# Shaping a minibinder against an actinomycete HNH protein

Target, an HNH endonuclease signature motif containing protein from Actinomycetes (possibly a single domain of it): MTASDRFWSKVAGDSVEQCWLWQAATNNFGYGRFSVPGRASGYVMAHRWAYEQMRADIPVQLVLDHLCQNPTCVNPWHLEPVSRRVNALRGRLWESEKTHCAQGHPYDNTNTRRTKRGHRACRTCTTEGVRRWRARQALLAP

Starting minibinder, 91 residues: MKKVIVRVYIKGGLKKVLRIEFKSPEDFLLFILKKMAEFFKEKGDKELSEEFKKFYEEFKNGEKSFKEVWKFILKVAAKNGVKLKYIDKLR

The two are predicted to dock like this:
């Protein structure tokens, strides 16, 4: 099985319009990890791998911006090589324009909490996360 | 219209640079399929040339997806020492 065959077996989505969603391991930010022998880290970022296979080599000073705002997407036509500065500016603008969190809960007055850095946090997701954590602690107790 | 620069590498050497405009990624895909069919016809591989023509029609008819066709193009190109690299116009 080639690396290409292994890679695409972990990707859902087919049309240029769809997000192509990575189905395997991700990092804490939702970016896919693709295991590659011979790398010091043991993996490459899946969206970078897909872009370089189907589009072009990415200049070392550039990063890939997800135009679809979905970090698990590896569709090369949803990715744009940009400077780190442009990527950061676009991230702040996109975050300010959201009406709902990643799980679909609204950022209304009752559901929005502000972090120390001024970013919005979804109260529903936080509450559910704490509840799941507490349930997991109960299961792990001897 | 998107402006695209396509670099074609054969056996590691840069062979051609094309500056092209397309309305959509799908139009670009159809262009590549046509060029691959022409390439293999000129190389004398009539069977592979006809296979690219078939993928062209199947994609136009909705019988093959965008991802499926690109995977086929890249697989065949790799087996024949051809690499296609392209980017949208950068501002």
């Amino acid at each position: 099985m080639t690396a290409s065959d292994r890679f695409w077996s972990k990707v859902a989505g087919d049309s240029v319009e769809q997000c192509w969603l990575w189905q395997a391991a991700t990092n804490n930010f939702g970016y896919g990890r693709f295991s590659v022998p011979g790398r010091a880290s043991g993996y490459v970022m899946a969206h970078r791998w897909a872009y370089e296979q189907m589009r072009a080599d990415i200049p070392v000073q550039l990063v890939l911006d997800h135009l679809c705002q979905n970090p698990t997407c590896v569709n090369p036509w949803h990715l744009e090589p940009v400077s780190r500065r442009v990527n950061a500016l676009r991230g702040r603008l996109w975050e300010s324009e959201k009406t709902h969190c990643a799980q679909g809960h609204p950022y209304d007055n009752t559901n929005t909490r502000r972090t120390k850095r001024g970013h919005r946090a979804c109260r529903t997701c936080t509450t559910e996360g704490v509840r799941r954590w507490r349930a997991r602690q109960a299961l792990l107790a001897p | 219209m998107k402006k695209v620069i396509v670099r074609v590498y054969i056996k590691g050497g840069l062979k051609k640079v094309l500056r092209i405009e397309f309305k959509s990624p799908e139009d670009f895909l159809l262009f590549i399929l046509k060029k691959m069919a022409e390439f293999f016809k000129e190389k004398g591989d009539k069977e592979l040339s006809e296979e690219f023509k078939k993928f062209y029609e199947e994609f136009k008819n909705g019988e093959k997806s965008f991802k499926e066709v690109w995977k086929f193009i890249l697989k065949v190109a790799a087996k024949n020492g051809v690499k296609l690299k392209y980017i949208d116009k950068l501002r």

The site combines exposed tryptophans (W8, W20 and W77), a loop running through G13, D14 and V16, and a stretch from M54 to D57. The binder meets these target residues with helix 3, strand 3 and part of helix 1. Every structure and outcome here is computed by a model that judges predicted interfaces, and none is measured.

Each step changes the binder and is compared with the parent sequence, the best design so far.

## Helix 3 and the target's tryptophans

Step 1. Binder K71, in helix 3, lies against target W8. A quick check on K71→S: gain, loss or wash?

Prediction: a large loss. The model can no longer place the binder with confidence, and the parent sequence stays. Lysine's long carbon stem can cover an aromatic ring, and serine is probably too short to do so.

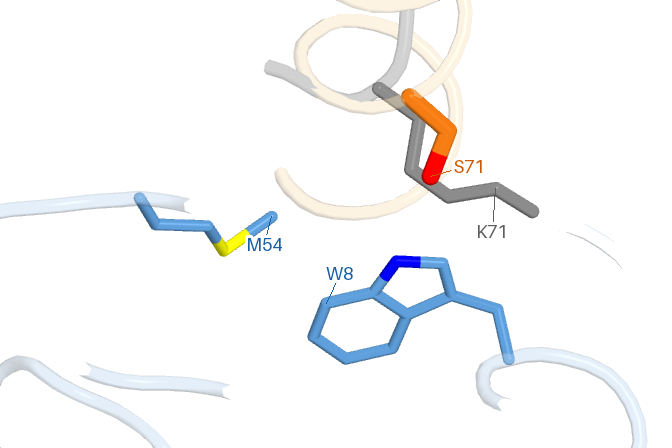
K71→S near target W8 and M54, with the old side chain in gray, the new one in orange and target residues in blue. Only one of the repeated predictions is pictured each time, with dashes for its possible hydrogen bonds; a bond that most other predictions lack is treated as absent in the text.

Step 2. In the same helix, F66 touches target S15, V16, W20 and W77, while W70 touches M54 and W77. Is F66→V/W70→M deleterious to predicted binding?

Prediction: yes, deleterious, so the pair is dropped. No reliable pose emerges. Both changes remove rings from a hydrophobic patch, which may leave it poorly filled, though their effects cannot be separated.

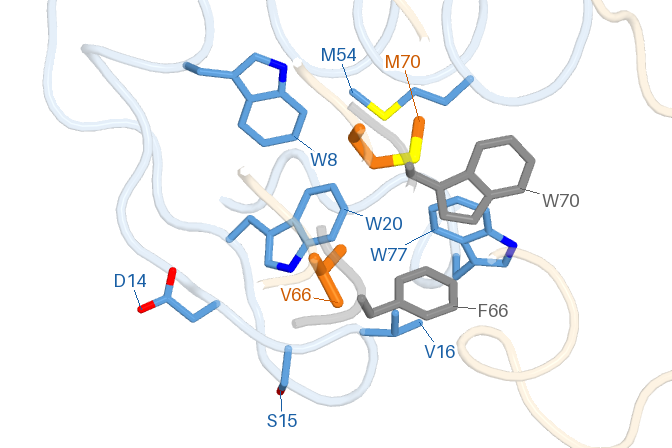
F66→V/W70→M with target V16, W20, M54 and W77.

Step 3. E26, in helix 1, touches target V16 and sits near the like charge of E17. K67, in helix 3, contacts target W8, G13, D14 and W20, hydrogen-bonds to the backbone of V11, G13 and D14, and forms a salt bridge with D14. Should we expect E26→L/K67→W to leave binding intact, or change it?

Prediction: change it, much for the worse. The binder's placement becomes uncertain. Leucine removes a possible repulsion, but tryptophan cannot reproduce lysine's charged tip, which may matter more.

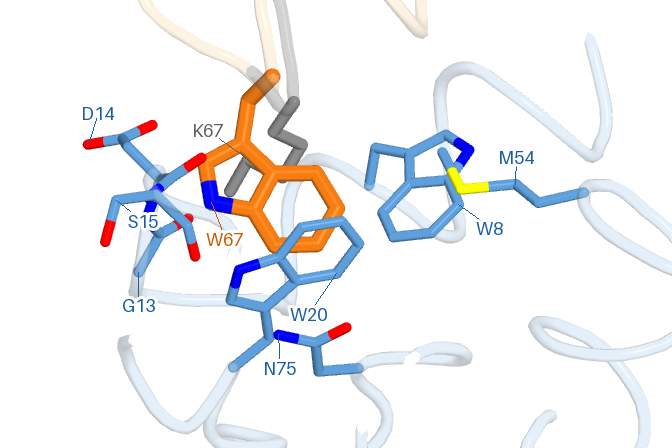
K67→W laid onto the parent's pose, with target W8, G13, D14 and W20.

Step 4. W70 covers target M54 and W77. Y86, in strand 3, touches target R55 and W77 and shares a backbone hydrogen bond with R55. Is W70→R/Y86→F a gain, a loss or a wash?

Prediction: a large loss, with no dependable pose. Arginine brings a charge to a hydrophobic surface and is a plausible cause, but this step does not isolate it from the lost tyrosine hydroxyl.

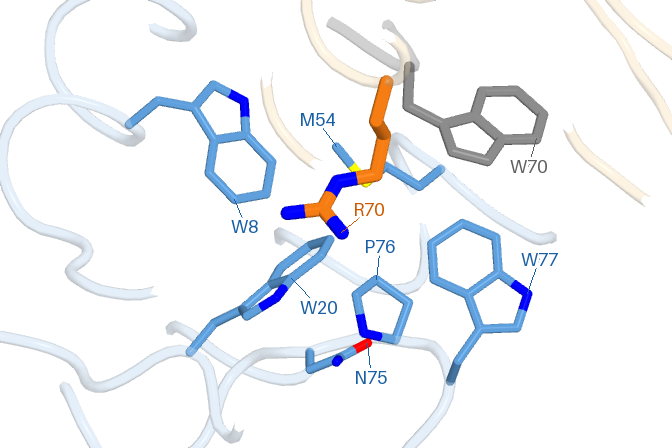
W70→R laid onto the parent's pose, with target W8, W20, M54 and W77.

Step 5. E26 meets target V16, F66 the patch around W20, K67 the D14 loop, and K71 the ring of W8. Does E26→Q/F66→L/K67→S/K71→I harm predicted binding?

Prediction: yes, severely. The model finds no convincing arrangement. Shortening both lysines and removing a ring probably strips away too much contact, though no single change can be blamed.

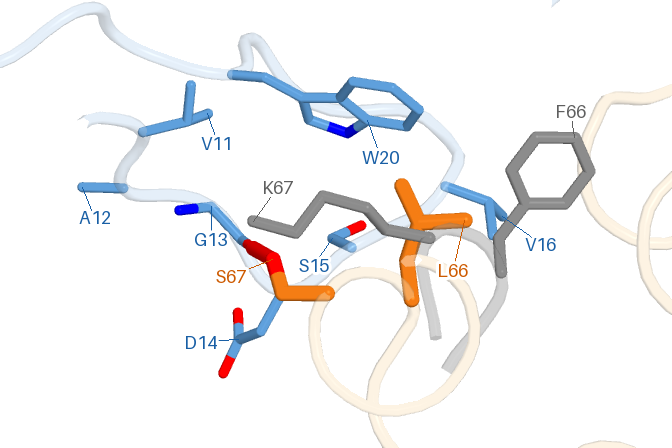
K67→S and F66→L with target G13, D14, V16 and W20.

Step 6. L74, farther along helix 3, rests against target M54. Will L74→M leave binding as it is, or alter it?

Prediction: alter it, and far for the worse. The pose is no longer trustworthy. Methionine is also hydrophobic, though unbranched and more flexible, and the contacts do not explain so large an effect.

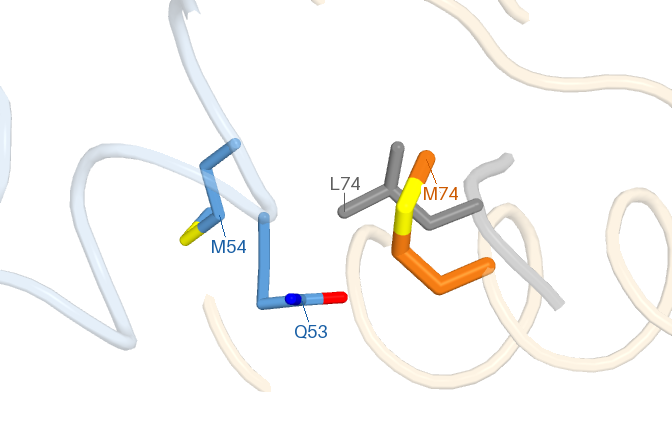
L74→M beside target Q53 and M54.

## The target loop around D14

Step 7. Binder K67 reaches the backbone of target V11 and G13 and pairs with the charge of D14. What about K67→H on its own: gain, loss or wash?

Prediction: a large loss. The binder has no well-defined position. Histidine can donate hydrogen bonds, but it is shorter and usually neutral, so it likely fits these backbone oxygens poorly.

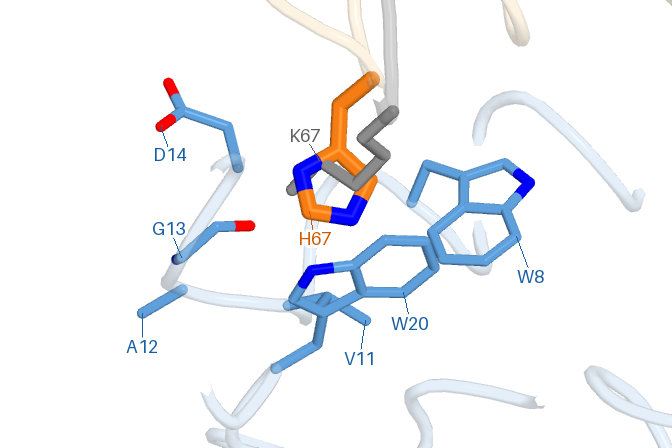
K67→H with target W8, V11, G13, D14 and W20.

Step 8. K67 also lies against target W8 and W20, and its own backbone bonds to D14. Is K67→G detrimental in the model?

Prediction: yes, strongly, and again the pose is unresolved. Glycine offers neither a stem for the rings nor a charge for the loop, and it may loosen the helix too. The available backbone alone seems insufficient.

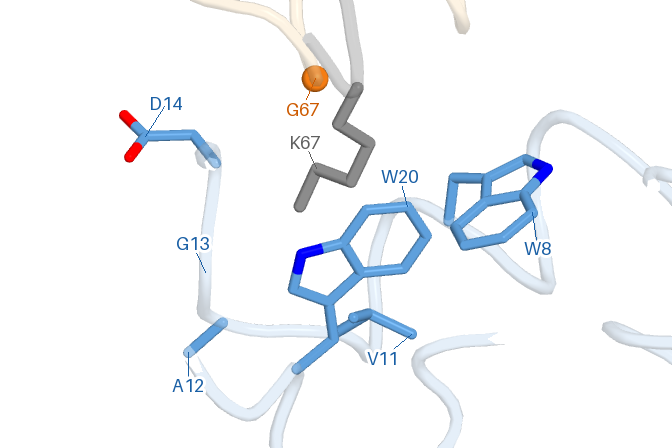
K67→G with target W8, V11, G13, D14 and W20.

Step 9. P25, in helix 1, and F66 both touch target V16 and W77. Should P25→R/F66→G preserve binding, or shift it?

Prediction: shift it sharply downward. No credible pose is found, and the starting design remains the parent sequence. Together the changes probably open a cavity and put a charge beside it.

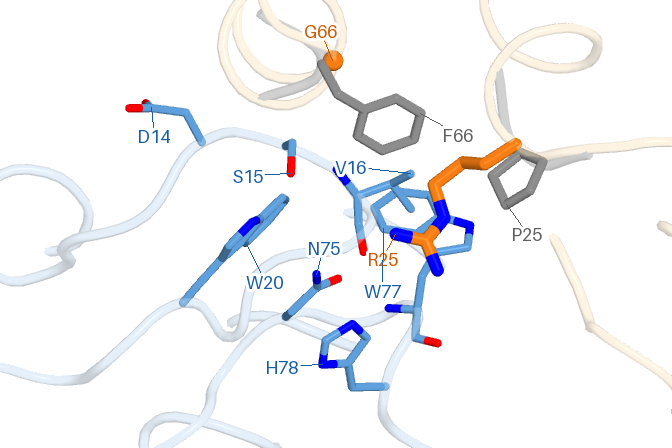
P25→R/F66→G laid onto the parent's pose, with target V16, W20 and W77.

## Target R55 and the neighboring hydrophobic patch

Step 10. D88, in strand 3, forms a salt bridge with target R55. Does D88→E bring a gain, a loss or a wash?

Prediction: a gain, and this becomes the parent sequence. E88 keeps the salt bridge. Its extra methylene may let the carboxylate meet the arginine at a more comfortable angle.

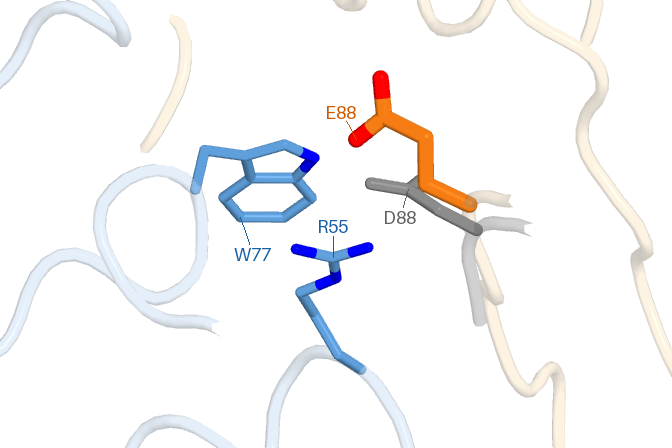
D88→E with target R55 and W77.

Step 11. E26 still sits by target V16 and E17, F66 against V16, W20 and W77, and K67 at the D14 loop. W70 covers M54 and W77, and now hydrogen-bonds to the M54 backbone. Is E26→F/F66→Y/K67→R/W70→T deleterious to predicted binding?

Prediction: yes, heavily, so it is set aside. The model cannot settle on a pose. Tyrosine keeps a ring and arginine a charge, but their shapes differ, and threonine gives up most of tryptophan's surface. Any of the four changes could contribute.

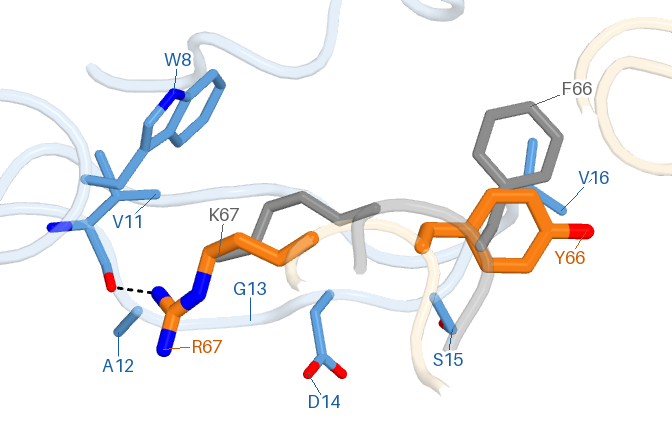
K67→R and F66→Y with target W8, G13, D14 and V16.

Step 12. F66 contacts target S15, V16, W20 and W77, whereas A78, also in helix 3, has no regular partner. Should we expect F66→L/A78→H to leave binding intact?

Prediction: no, it becomes much worse, with the binder's location in doubt. Leucine is hydrophobic but may not match a flat ring against the tryptophans. The histidine's share is not isolated here.

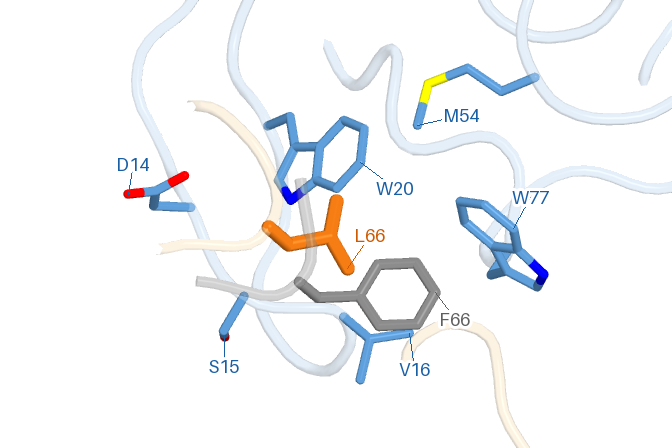
F66→L with target S15, V16, W20 and W77.

## Strand 3 and its surroundings

Step 13. I20 in strand 2, F28 in helix 1 and A78 make no lasting target contact. Y86 touches target R55 and W77 and bonds to the R55 backbone. How does I20→E/F28→K/A78→H/Y86→F fare: gain, loss or wash?

Prediction: a gain, and all four changes are carried forward. K28 hydrogen-bonds to the backbone of target M54 and R55. F86 lies against M54, R55 and A56, and its backbone bond is now with D57. H78 grazes target T2, E20 has no steady contact, and E88 adds contact with A56. Meanwhile K67 loses its D14 salt bridge, and L74 leaves M54.

The new backbone bonds and the reseated strand may explain the gain, but no one change can take credit. A78→H and Y86→F both appeared in earlier losses, which strengthens the suspicion that their partners were responsible there.

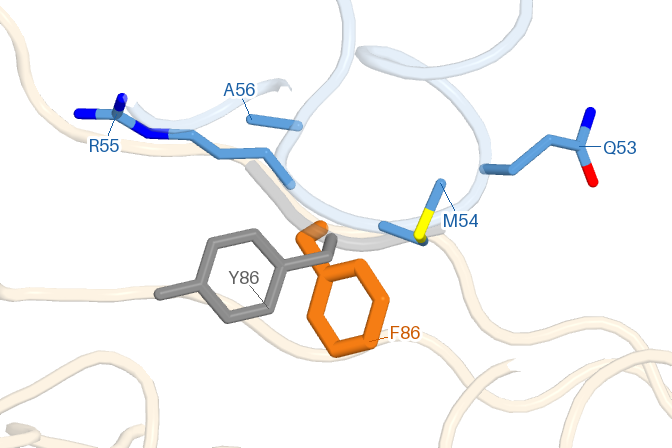
Y86→F, with the old binder laid onto the new pose, beside target M54, R55 and A56.

Step 14. E26 remains near target E17, and F66 keeps its patch around W20. W70 now spans target W8, M54 and W77, and K75, in helix 3, touches D5. Does E26→D/F66→Y/W70→L/K75→R hurt predicted binding?

Prediction: yes, greatly, and the parent sequence stands. The interface cannot be modelled with confidence. Both charges are preserved, so the smaller residue at 70 and the added hydroxyl at 66 are the likelier causes, though neither is tested alone.

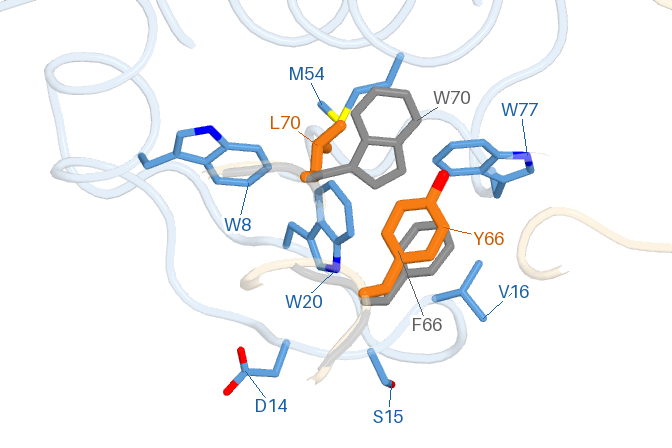
F66→Y and W70→L laid onto the parent's pose, with target W8, V16, W20, M54 and W77.

Step 15. F66 touches target S15, V16, W20 and W77. F86 covers M54, R55 and A56 and bonds to the D57 backbone. Will F66→H/F86→K leave binding intact, or change it?

Prediction: change it, much for the worse, so neither is kept. The binder shifts. H66 retains only V16, K86 has no steady partner, and E88 loses both A56 and its R55 salt bridge. Binder K2 moves away from the like charge of R55, which does not compensate. Polar replacements probably unseat two hydrophobic anchors at once.

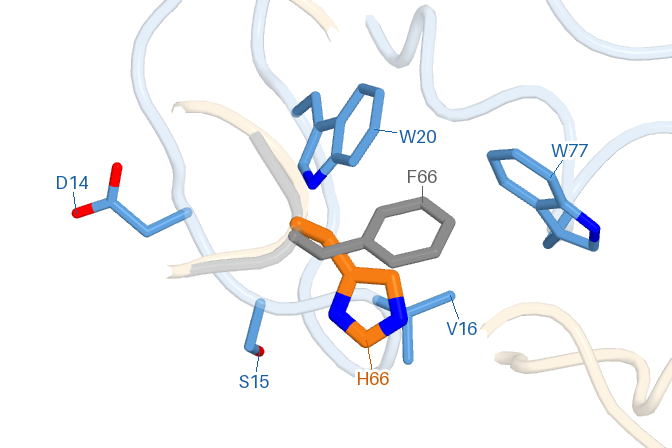
F66→H with target S15, V16, W20 and W77.

Step 16. K79, in helix 3, has no consistent target contact, while L90, in a loop after strand 3, touches target P59 and P81. Is K79→R/L90→R a gain, a loss or a wash?

Prediction: a gain, and both changes enter the parent sequence. R79 still has no steady partner, and R90 only brushes P81. The contacts do not explain the improvement or show which arginine matters.

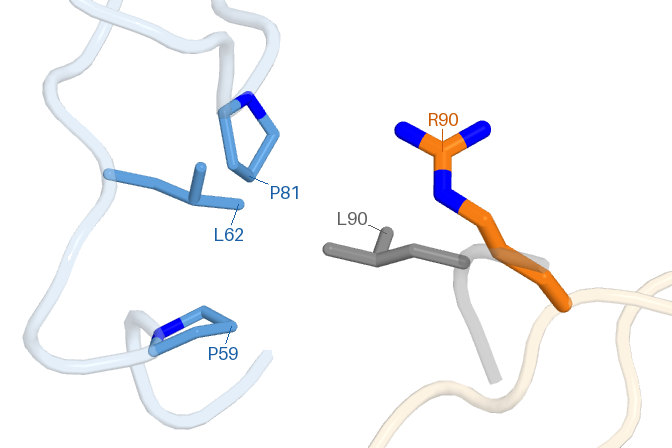
L90→R with target P59, L62 and P81.

## The whole interface

The best design carries I20→E/F28→K/A78→H/K79→R/Y86→F/D88→E/L90→R. It is predicted to bind far better than the start, with a confidently modelled interface.

Final sequence: MKKVIVRVYIKGGLKKVLREEFKSPEDKLLFILKKMAEFFKEKGDKELSEEFKKFYEEFKNGEKSFKEVWKFILKVAHRNGVKLKFIEKRR

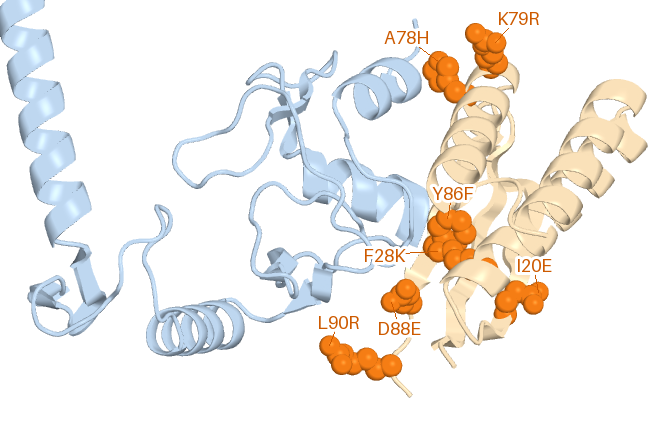
The final complex, with the target in pale blue, the binder in pale orange and the side chains that differ from the start as orange spheres.

The predictions favor an aromatic center on helix 3: F66 against target V16, W20 and W77, and W70 across W8, M54 and W77, with binder P25 alongside. Every variant that replaces either ring fares worse, although always with other changes present. Around that center, they favor a long lysine at 67 to reach the V11 and G13 backbone, another at 71 to cover W8, and leucine at 74. Single replacements at each of those three positions bring large predicted losses.

Along the target's M54 to D57 stretch, the model favors glutamate over aspartate at 88 for the R55 salt bridge, with K85 paired to D57. The best design also has a hydrogen-bond donor, K28, facing the target backbone and a hydrophobic ring, F86, over M54 to A56, though these arrive as part of a group.

The predictions argue against shrinking the central rings or making them polar, shortening the two lysines, and assuming that a similar side chain is a safe swap. They leave more room for change in strand 3 and at positions with little initial target contact.